User: The target is the DUF4367 domain-containing protein from Marinobacter.

Target sequence: MKRSCTLLLLSLLFSTAACSSPPVKNTQYDALTAEHVAQFSLSPVATLRIPIEDLSGVKVIGGQGLTFIYPDGSNLYFQSVMASAMGFPDANLHDWPLYLFGLKSGEGSDDAFVQEAMKSKRYVVDEDIAPREIRVFPTHNGKGYWALGPEKSLIVLTDENDTSQLIMINVSGMSEVQIKEIIKGVI

Starting nanobody sequence: QVQLQESGGGLVQAGDSLRLSCAASGRTSSIFAMGWFRQAPGKEREFVAASSGVTYYADSVKGRFTISRNNAKNTVYLQMNSLKPEDTAVYYCVAQRGGFFLAGNPYANGLYWGQGTQVTVSS

Backbone model:
Amino acid sequence: MKRSCTLLLLSLLFSTAACSSPPVKNTQYDALTAEHVAQFSLSPVATLRIPIEDLSGVKVIGGQGLTFIYPDGSNLYFQSVMASAMGFPDANLHDWPLYLFGLKSGEGSDDAFVQEAMKSKRYVVDEDIAPREIRVFPTHNGKGYWALGPEKSLIVLTDENDTSQLIMINVSGMSEVQIKEIIKGVI
Amino acid sequence: QVQLQESGGGLVQAGDSLRLSCAASGRTSSIFAMGWFRQAPGKEREFVAASSGVTYYADSVKGRFTISRNNAKNTVYLQMNSLKPEDTAVYYCVAQRGGFFLAGNPYANGLYWGQGTQVTVSS
Repeated sequence: MKRSCTLLLLSLLFSTAACSSPPVKNTQYDALTAEHVAQFSLSPVATLRIPIEDLSGVKVIGGQGLTFIYPDGSNLYFQSVMASAMGFPDANLHDWPLYLFGLKSGEGSDDAFVQEAMKSKRYVVDEDIAPREIRVFPTHNGKGYWALGPEKSLIVLTDENDTSQLIMINVSGMSEVQIKEIIKGVI
Repeated sequence: QVQLQESGGGLVQAGDSLRLSCAASGRTSSIFAMGWFRQAPGKEREFVAASSGVTYYADSVKGRFTISRNNAKNTVYLQMNSLKPEDTAVYYCVAQRGGFFLAGNPYANGLYWGQGTQVTVSS
């Protein structure tokens, strides 16, 4: 077991046992209200907005996505991922975060896409992020998912009108408050 | 828990070829993707090529570099043809445990790095 197994008495608002998976919360975030923001676009439909005052000393490095390196060593990676790049060009990527974050069971599936999602759940989410909580929230055009770990977080955004693409944000070294501000900039 | 050993670097002339190899050992059953980054003096690490469900390349190396992988040996290869002085860098092997993407993200979850091998291309 990578996480402590604790039996919790849960109210109707908490539908998870602590033994094998983190609790899942439905939440909602207000859009970013800062007066002056920088916009970082991967495409016309994938833009991250960050208040200009939050970018002091931040190094932004382009590549397949955008890497943000903060003065304190924390970092954020912002990218778009296509189903074809995953090796599953015909997959419905709306399902991927459901398996990845344990919202849908893939146990026993012979579907290669589901098997890869379950493998990613084990090694990326459960072992590396080790989240204490999964949050699900609406966005302007779909849903967002946040695996909130002690050091790392993974945010996945879906587009209700595009099953072939995900937006992903990997975060390391940031507080929950800082990550909420990142989320407000992409919803 | 995953160790990476690069080999095949060296000094060559422009137009020459080199083949880099990287073998993974340790807990290798979880490796989803393997690939290469490089870092030239005074520059940030940049993505070169990756092999996962598909292969993909940085634009600067497309058509000249070929990545291939032997999953049974947990080994990735980078065939570098038509080398240019701009290709001079330390080349780092990377492996990613689980996860469905590697390309371009030096901070990917579950990412392991080799020590690097120097490639120098003289004009």

All structures and outcomes here are computed, not measured, so real binding may differ. What does R97->G + Y107->M in the binder do?

Reply: The predicted effect is strongly negative. In CDR3, R97 lies against target Y123 and forms a salt bridge with E127, while Y107 covers target T67, I69 and N75. The variant gives up both the charge and the ring and cannot be placed reliably. Either loss could be responsible.

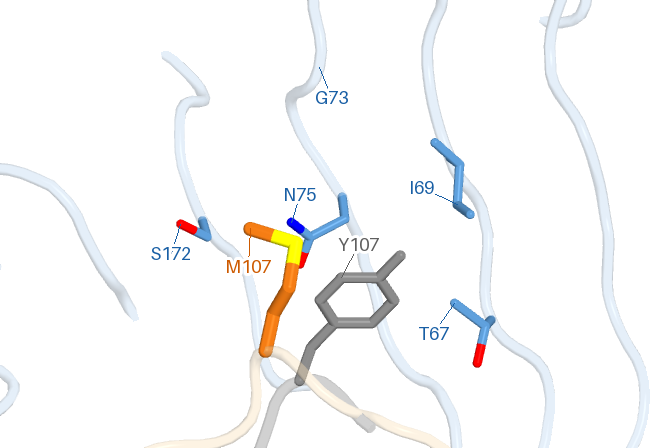
Y107->M overlaid on the earlier pose near target T67, I69, G73, N75 and S172, with the old side chain gray, the new one orange and target residues blue. Throughout, dashed lines are the polar contacts of just the one model drawn; the text goes by what most predictions agree on, which may be fewer bonds.

User: What about S29->P?

Reply: It is predicted to impair binding. S29 in CDR1 only grazes target K119, so that contact explains little. Proline may restrict the loop's shape, but the variant's position is uncertain.

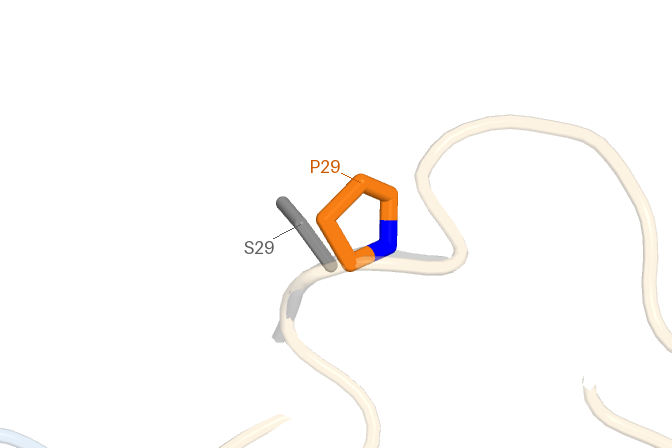
S29->P, overlaid on the earlier pose.

User: And N105->D?

Reply: The modelled interaction gets weaker. N105 in CDR3 rests on target Y77 and hydrogen bonds to N170. Aspartate keeps the shape but replaces a hydrogen bond donor with a negative charge, which may be why no clear binding mode emerges.

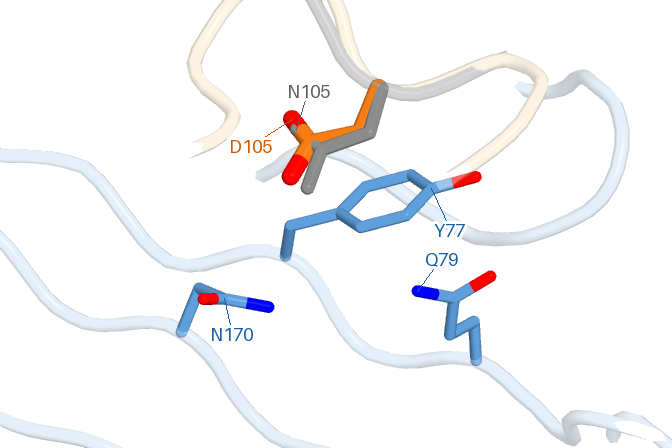
N105->D with target Y77, Q79 and N170.

User: How does S29->D + F100->G + P106->S fare?

Reply: It is expected to reduce affinity, and its placement is unreliable. S29 and P106 only brush target K119 and T67, respectively, whereas F100 in CDR3 sits against target V81, M86 and W96. Uncovering that hydrophobic patch is a plausible cause, though the edit is not isolated.

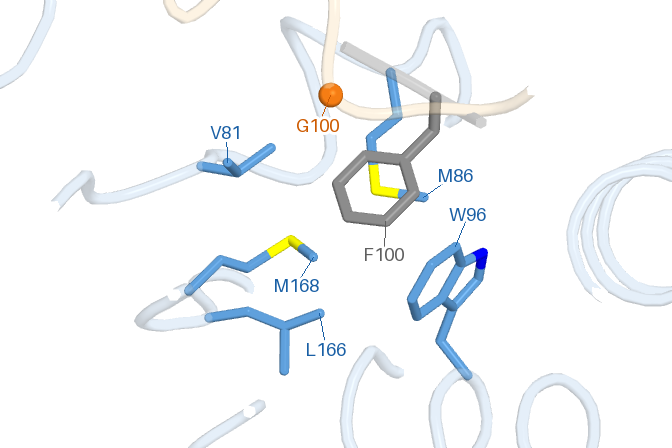
F100->G overlaid on the earlier pose, with target V81, M86, W96, L166 and M168.

User: What happens with Y107->L?

Reply: The predicted effect is negative. Leucine is hydrophobic but may not reproduce the flat ring's fit against target T67, I69 and N75. Its own contacts cannot be assigned with confidence.

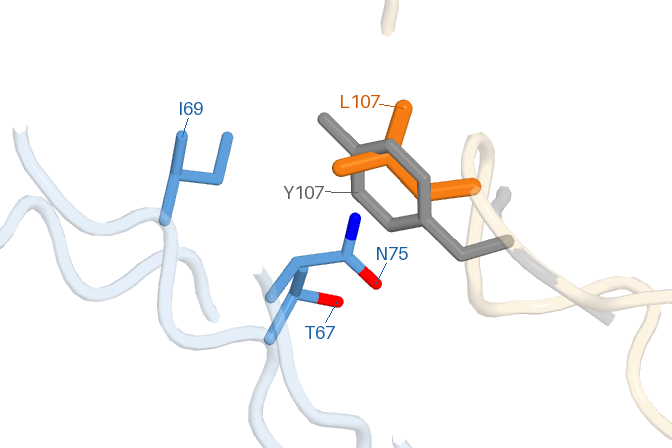
Y107->L with target T67, I69 and N75.

User: And G104->E?

Reply: The modelled interaction gets much weaker. G104 in CDR3 hydrogen bonds through its backbone to target Y77, and the variant finds no dependable fit. Such a close approach may leave no room for a charged side chain, or may need glycine's flexibility.

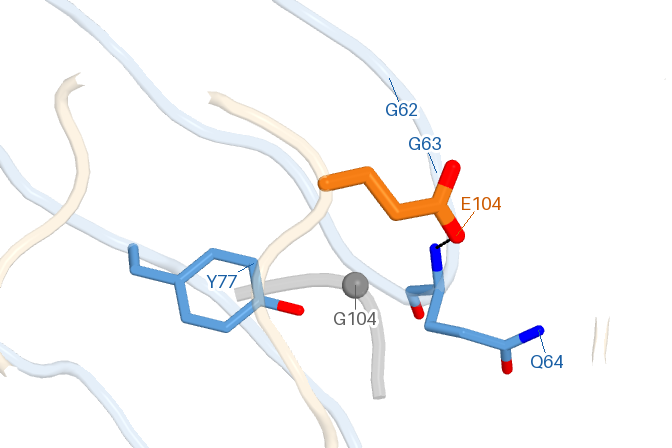
G104->E with target G62, G63, Q64 and Y77.

User: What does F32->R + V54->H do?

Reply: Predicted binding is about the same, so the starting sequence remains the best design so far. In CDR1, R32 keeps phenylalanine's contact with target E116, adding a salt bridge to it and a hydrogen bond to the target's M86 backbone. In CDR2, H54 loses valine's contact with target A85. Binder E44 gains target I69, but F101 leaves target M168 and G104 loses its bond to target Y77. Gains and losses may cancel.

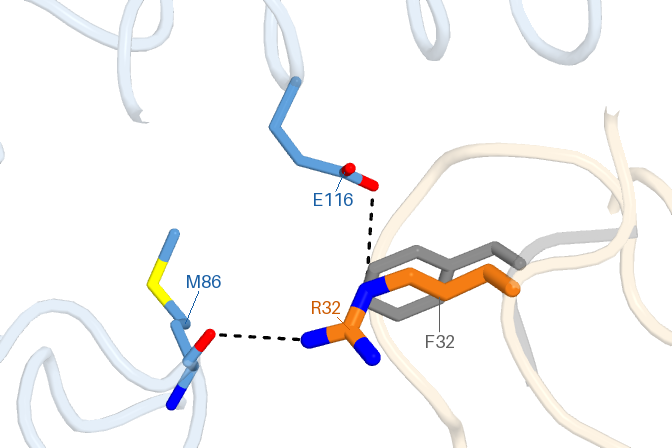
F32->R with target M86 and E116.

User: How about V54->A + Y56->V + G98->Q?

Reply: This is expected to reduce affinity sharply, and no trustworthy complex emerges. The two CDR2 edits shrink side chains beside target A85. In CDR3, glutamine adds bulk where glycine skims target K119, S120 and V124. Crowding that helix is one possible cause, but the edits cannot be separated.

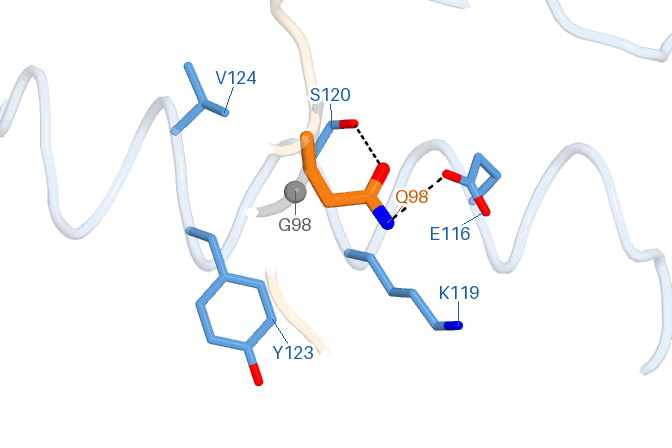
G98->Q with target E116, K119, S120, Y123 and V124.

User: What about N109->F?

Reply: It is predicted to improve binding and becomes the best design so far. N109 in CDR3 touches target V124, D128 and I129 and hydrogen bonds to D128 and N170. Phenylalanine gives up those bonds but spans from target V124 and I129 to the strand residues K152, S153 and N170. Filling this partly hydrophobic site apparently outweighs the lost bonds, including that of binder G104 to target Y77.

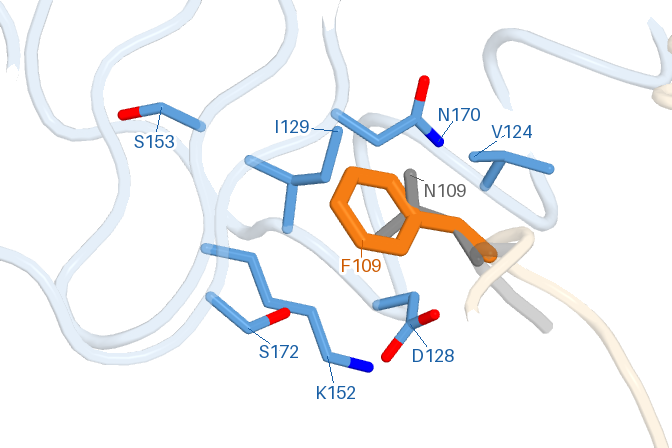
N109->F with target V124, D128, I129, K152, S153, N170 and S172.

User: What does G53->R + Y56->N + A103->G do on that background?

Reply: The modelled interaction gets much stronger, and all three edits carry forward. Where G53 in CDR2 has no stable contact, arginine reaches target G87 and F88 and hydrogen bonds to the G87 backbone. N56 loses tyrosine's hydrogen bond to the target's A85 backbone and only grazes the surface. Position 103 stays lightly in touch with target Q64 and Y77, while framework F47 gains contact with target Q64. Arginine's reach may help, but no single edit can take the credit.

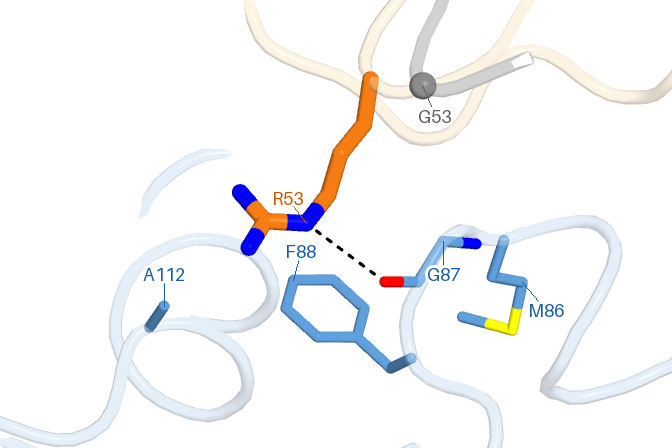
G53->R with target M86, G87, F88 and A112.

User: And G110->S?

Reply: The predicted effect is positive, so the edit is kept. Serine preserves this CDR3 position's backbone hydrogen bond to target D128 and adds contact with V124, probably filling a small gap. The gain comes despite binder F47 leaving target Q64.

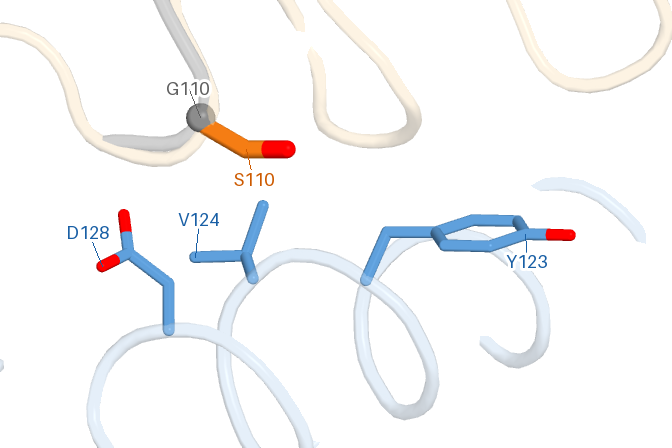
G110->S with target Y123, V124 and D128.

User: How does R97->K fare?

Reply: Expected affinity is essentially unchanged, and R97 stays. Lysine still lies along target Y123 but lacks the salt bridge to E127, suggesting that the bridge is dispensable when a long, positive side chain remains.

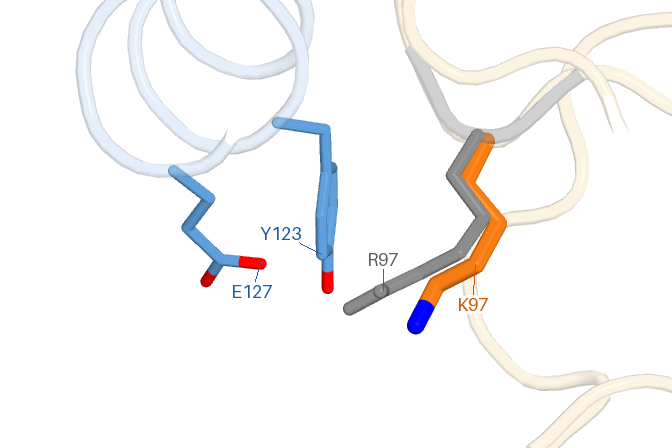
R97->K with target Y123 and E127.

User: What about F109->A + S110->M?

Reply: The pair is predicted to impair binding severely. Neither new residue holds a stable contact, so the ring's fit between target V124, I129 and the neighboring strands is lost, along with the backbone bond to target D128. Binder V54 does pick up target A85. Alanine may be too small, methionine too large, or both.

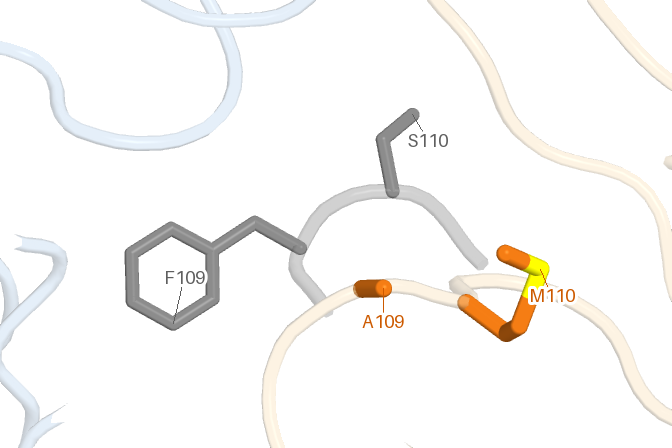
F109->A + S110->M, with the old binder overlaid on the new pose.

User: And F100->V?

Reply: The predicted effect is neutral, so F100 stays. Valine touches target M86 and W96 as the ring does, and binder R53 gains contact with target G87. A smaller hydrophobic side chain seems sufficient here.

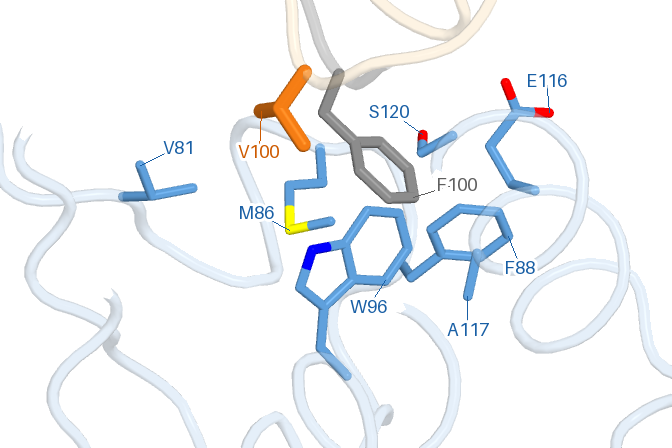
F100->V with target V81, M86, F88, W96, E116, A117 and S120.

User: What happens with F32->T + Y107->V?

Reply: This variant is expected to enhance affinity and becomes the best design so far. T32 only brushes target E116 and K119, where phenylalanine leans on E116. V107 gives up target T67 and I69, keeps N75, and adds Y77 and a backbone hydrogen bond to N170. Binder N105 also bonds to target N170, and G98 replaces G99 in bonding to target S120.

CDR3 appears to settle differently. Compact valine may allow this where leucine does not, but the backgrounds differ and T32 may contribute.

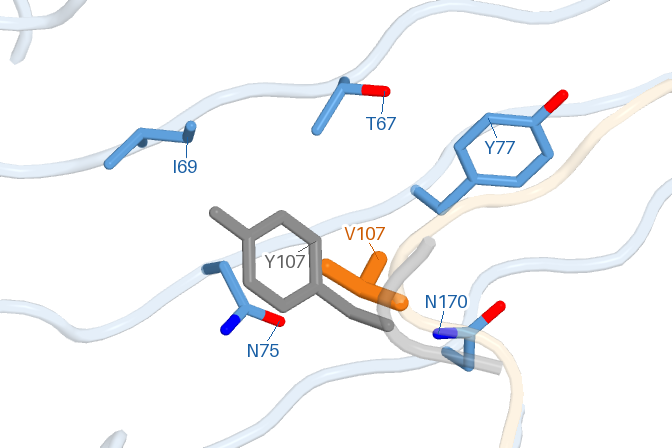
Y107->V with target T67, I69, N75, Y77 and N170.

User: How about A108->Q?

Reply: The modelled interaction gets far weaker. A108 in CDR3 just reaches target N170, and glutamine adds only glancing contacts with target Y77 and Q79. The bonds from G98 to target S120 and from N105 to target N170 disappear, although G99 regains target S120 and L102 meets target V81. The longer side chain probably displaces the loop.

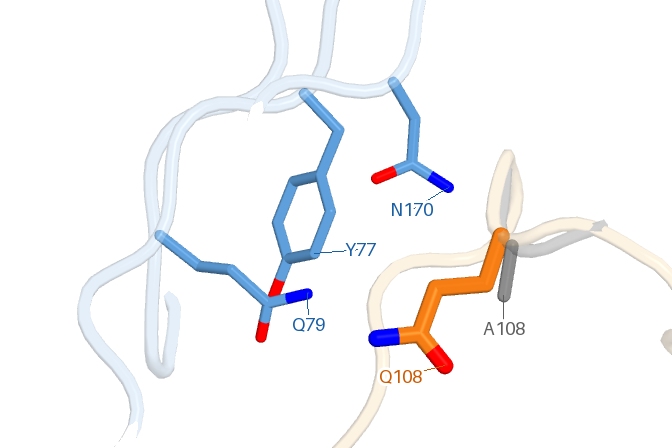
A108->Q with target Y77, Q79 and N170.

User: And G98->I?

Reply: A large drop in affinity is expected. G98 lies close enough to target S120 for their backbones to hydrogen bond, and with isoleucine the binder has no convincing placement. A branched side chain likely blocks that approach, consistent with the variant containing G98->Q.

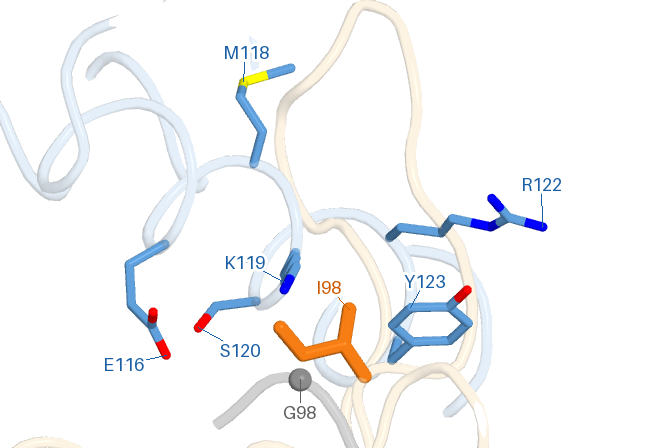
G98->I overlaid on the earlier pose, with target E116, M118, K119, S120, R122 and Y123.

User: Which design is best overall?

Reply: It carries F32->T + G53->R + Y56->N + A103->G + Y107->V + N109->F + G110->S. Its interface is confidently modelled, and its predicted binding is much stronger than that of the starting design.

Final sequence: QVQLQESGGGLVQAGDSLRLSCAASGRTSSITAMGWFRQAPGKEREFVAASSRVTNYADSVKGRFTISRNNAKNTVYLQMNSLKPEDTAVYYCVAQRGGFFLGGNPVAFSLYWGQGTQVTVSS

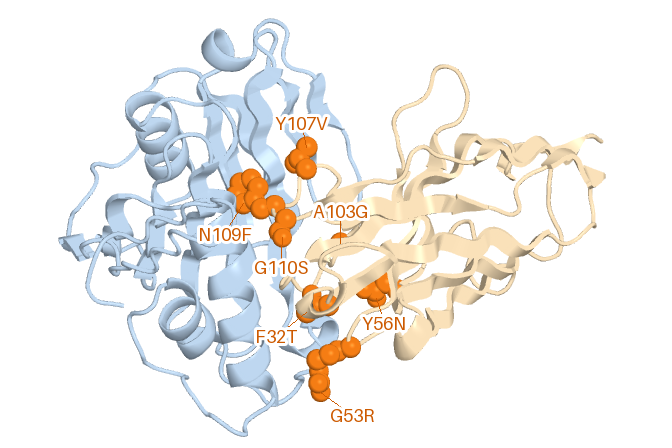
The final complex, with the target pale blue, the binder pale orange and side chains that differ from the start as orange spheres.

User: What does this target want from a binder?

Reply: The predictions favor an interface carried mainly by CDR3. They support a large hydrophobic residue at 109 beside target V124 and I129, and phenylalanine or valine at 100 against target M86 and W96, with binder L102 also covering M86. Position 97 takes arginine or lysine along target Y123. Compact residues supply hydrogen bonds: G98 to target S120, G103 to target Q64 and Y77, N105 and the V107 backbone to target N170, and the S110 backbone to target D128.

Outside CDR3, S30 meets target Y123, R53 meets target F88, and framework E44 pairs with target K59. T32, R53, N56, G103 and V107 are supported only as parts of combined edits.

The predictions disfavor bulk at binder positions 98 and 108, acidic residues at 104 and 105, proline at 29, leucine at 107 in the starting background, and shrinking 109 while enlarging 110.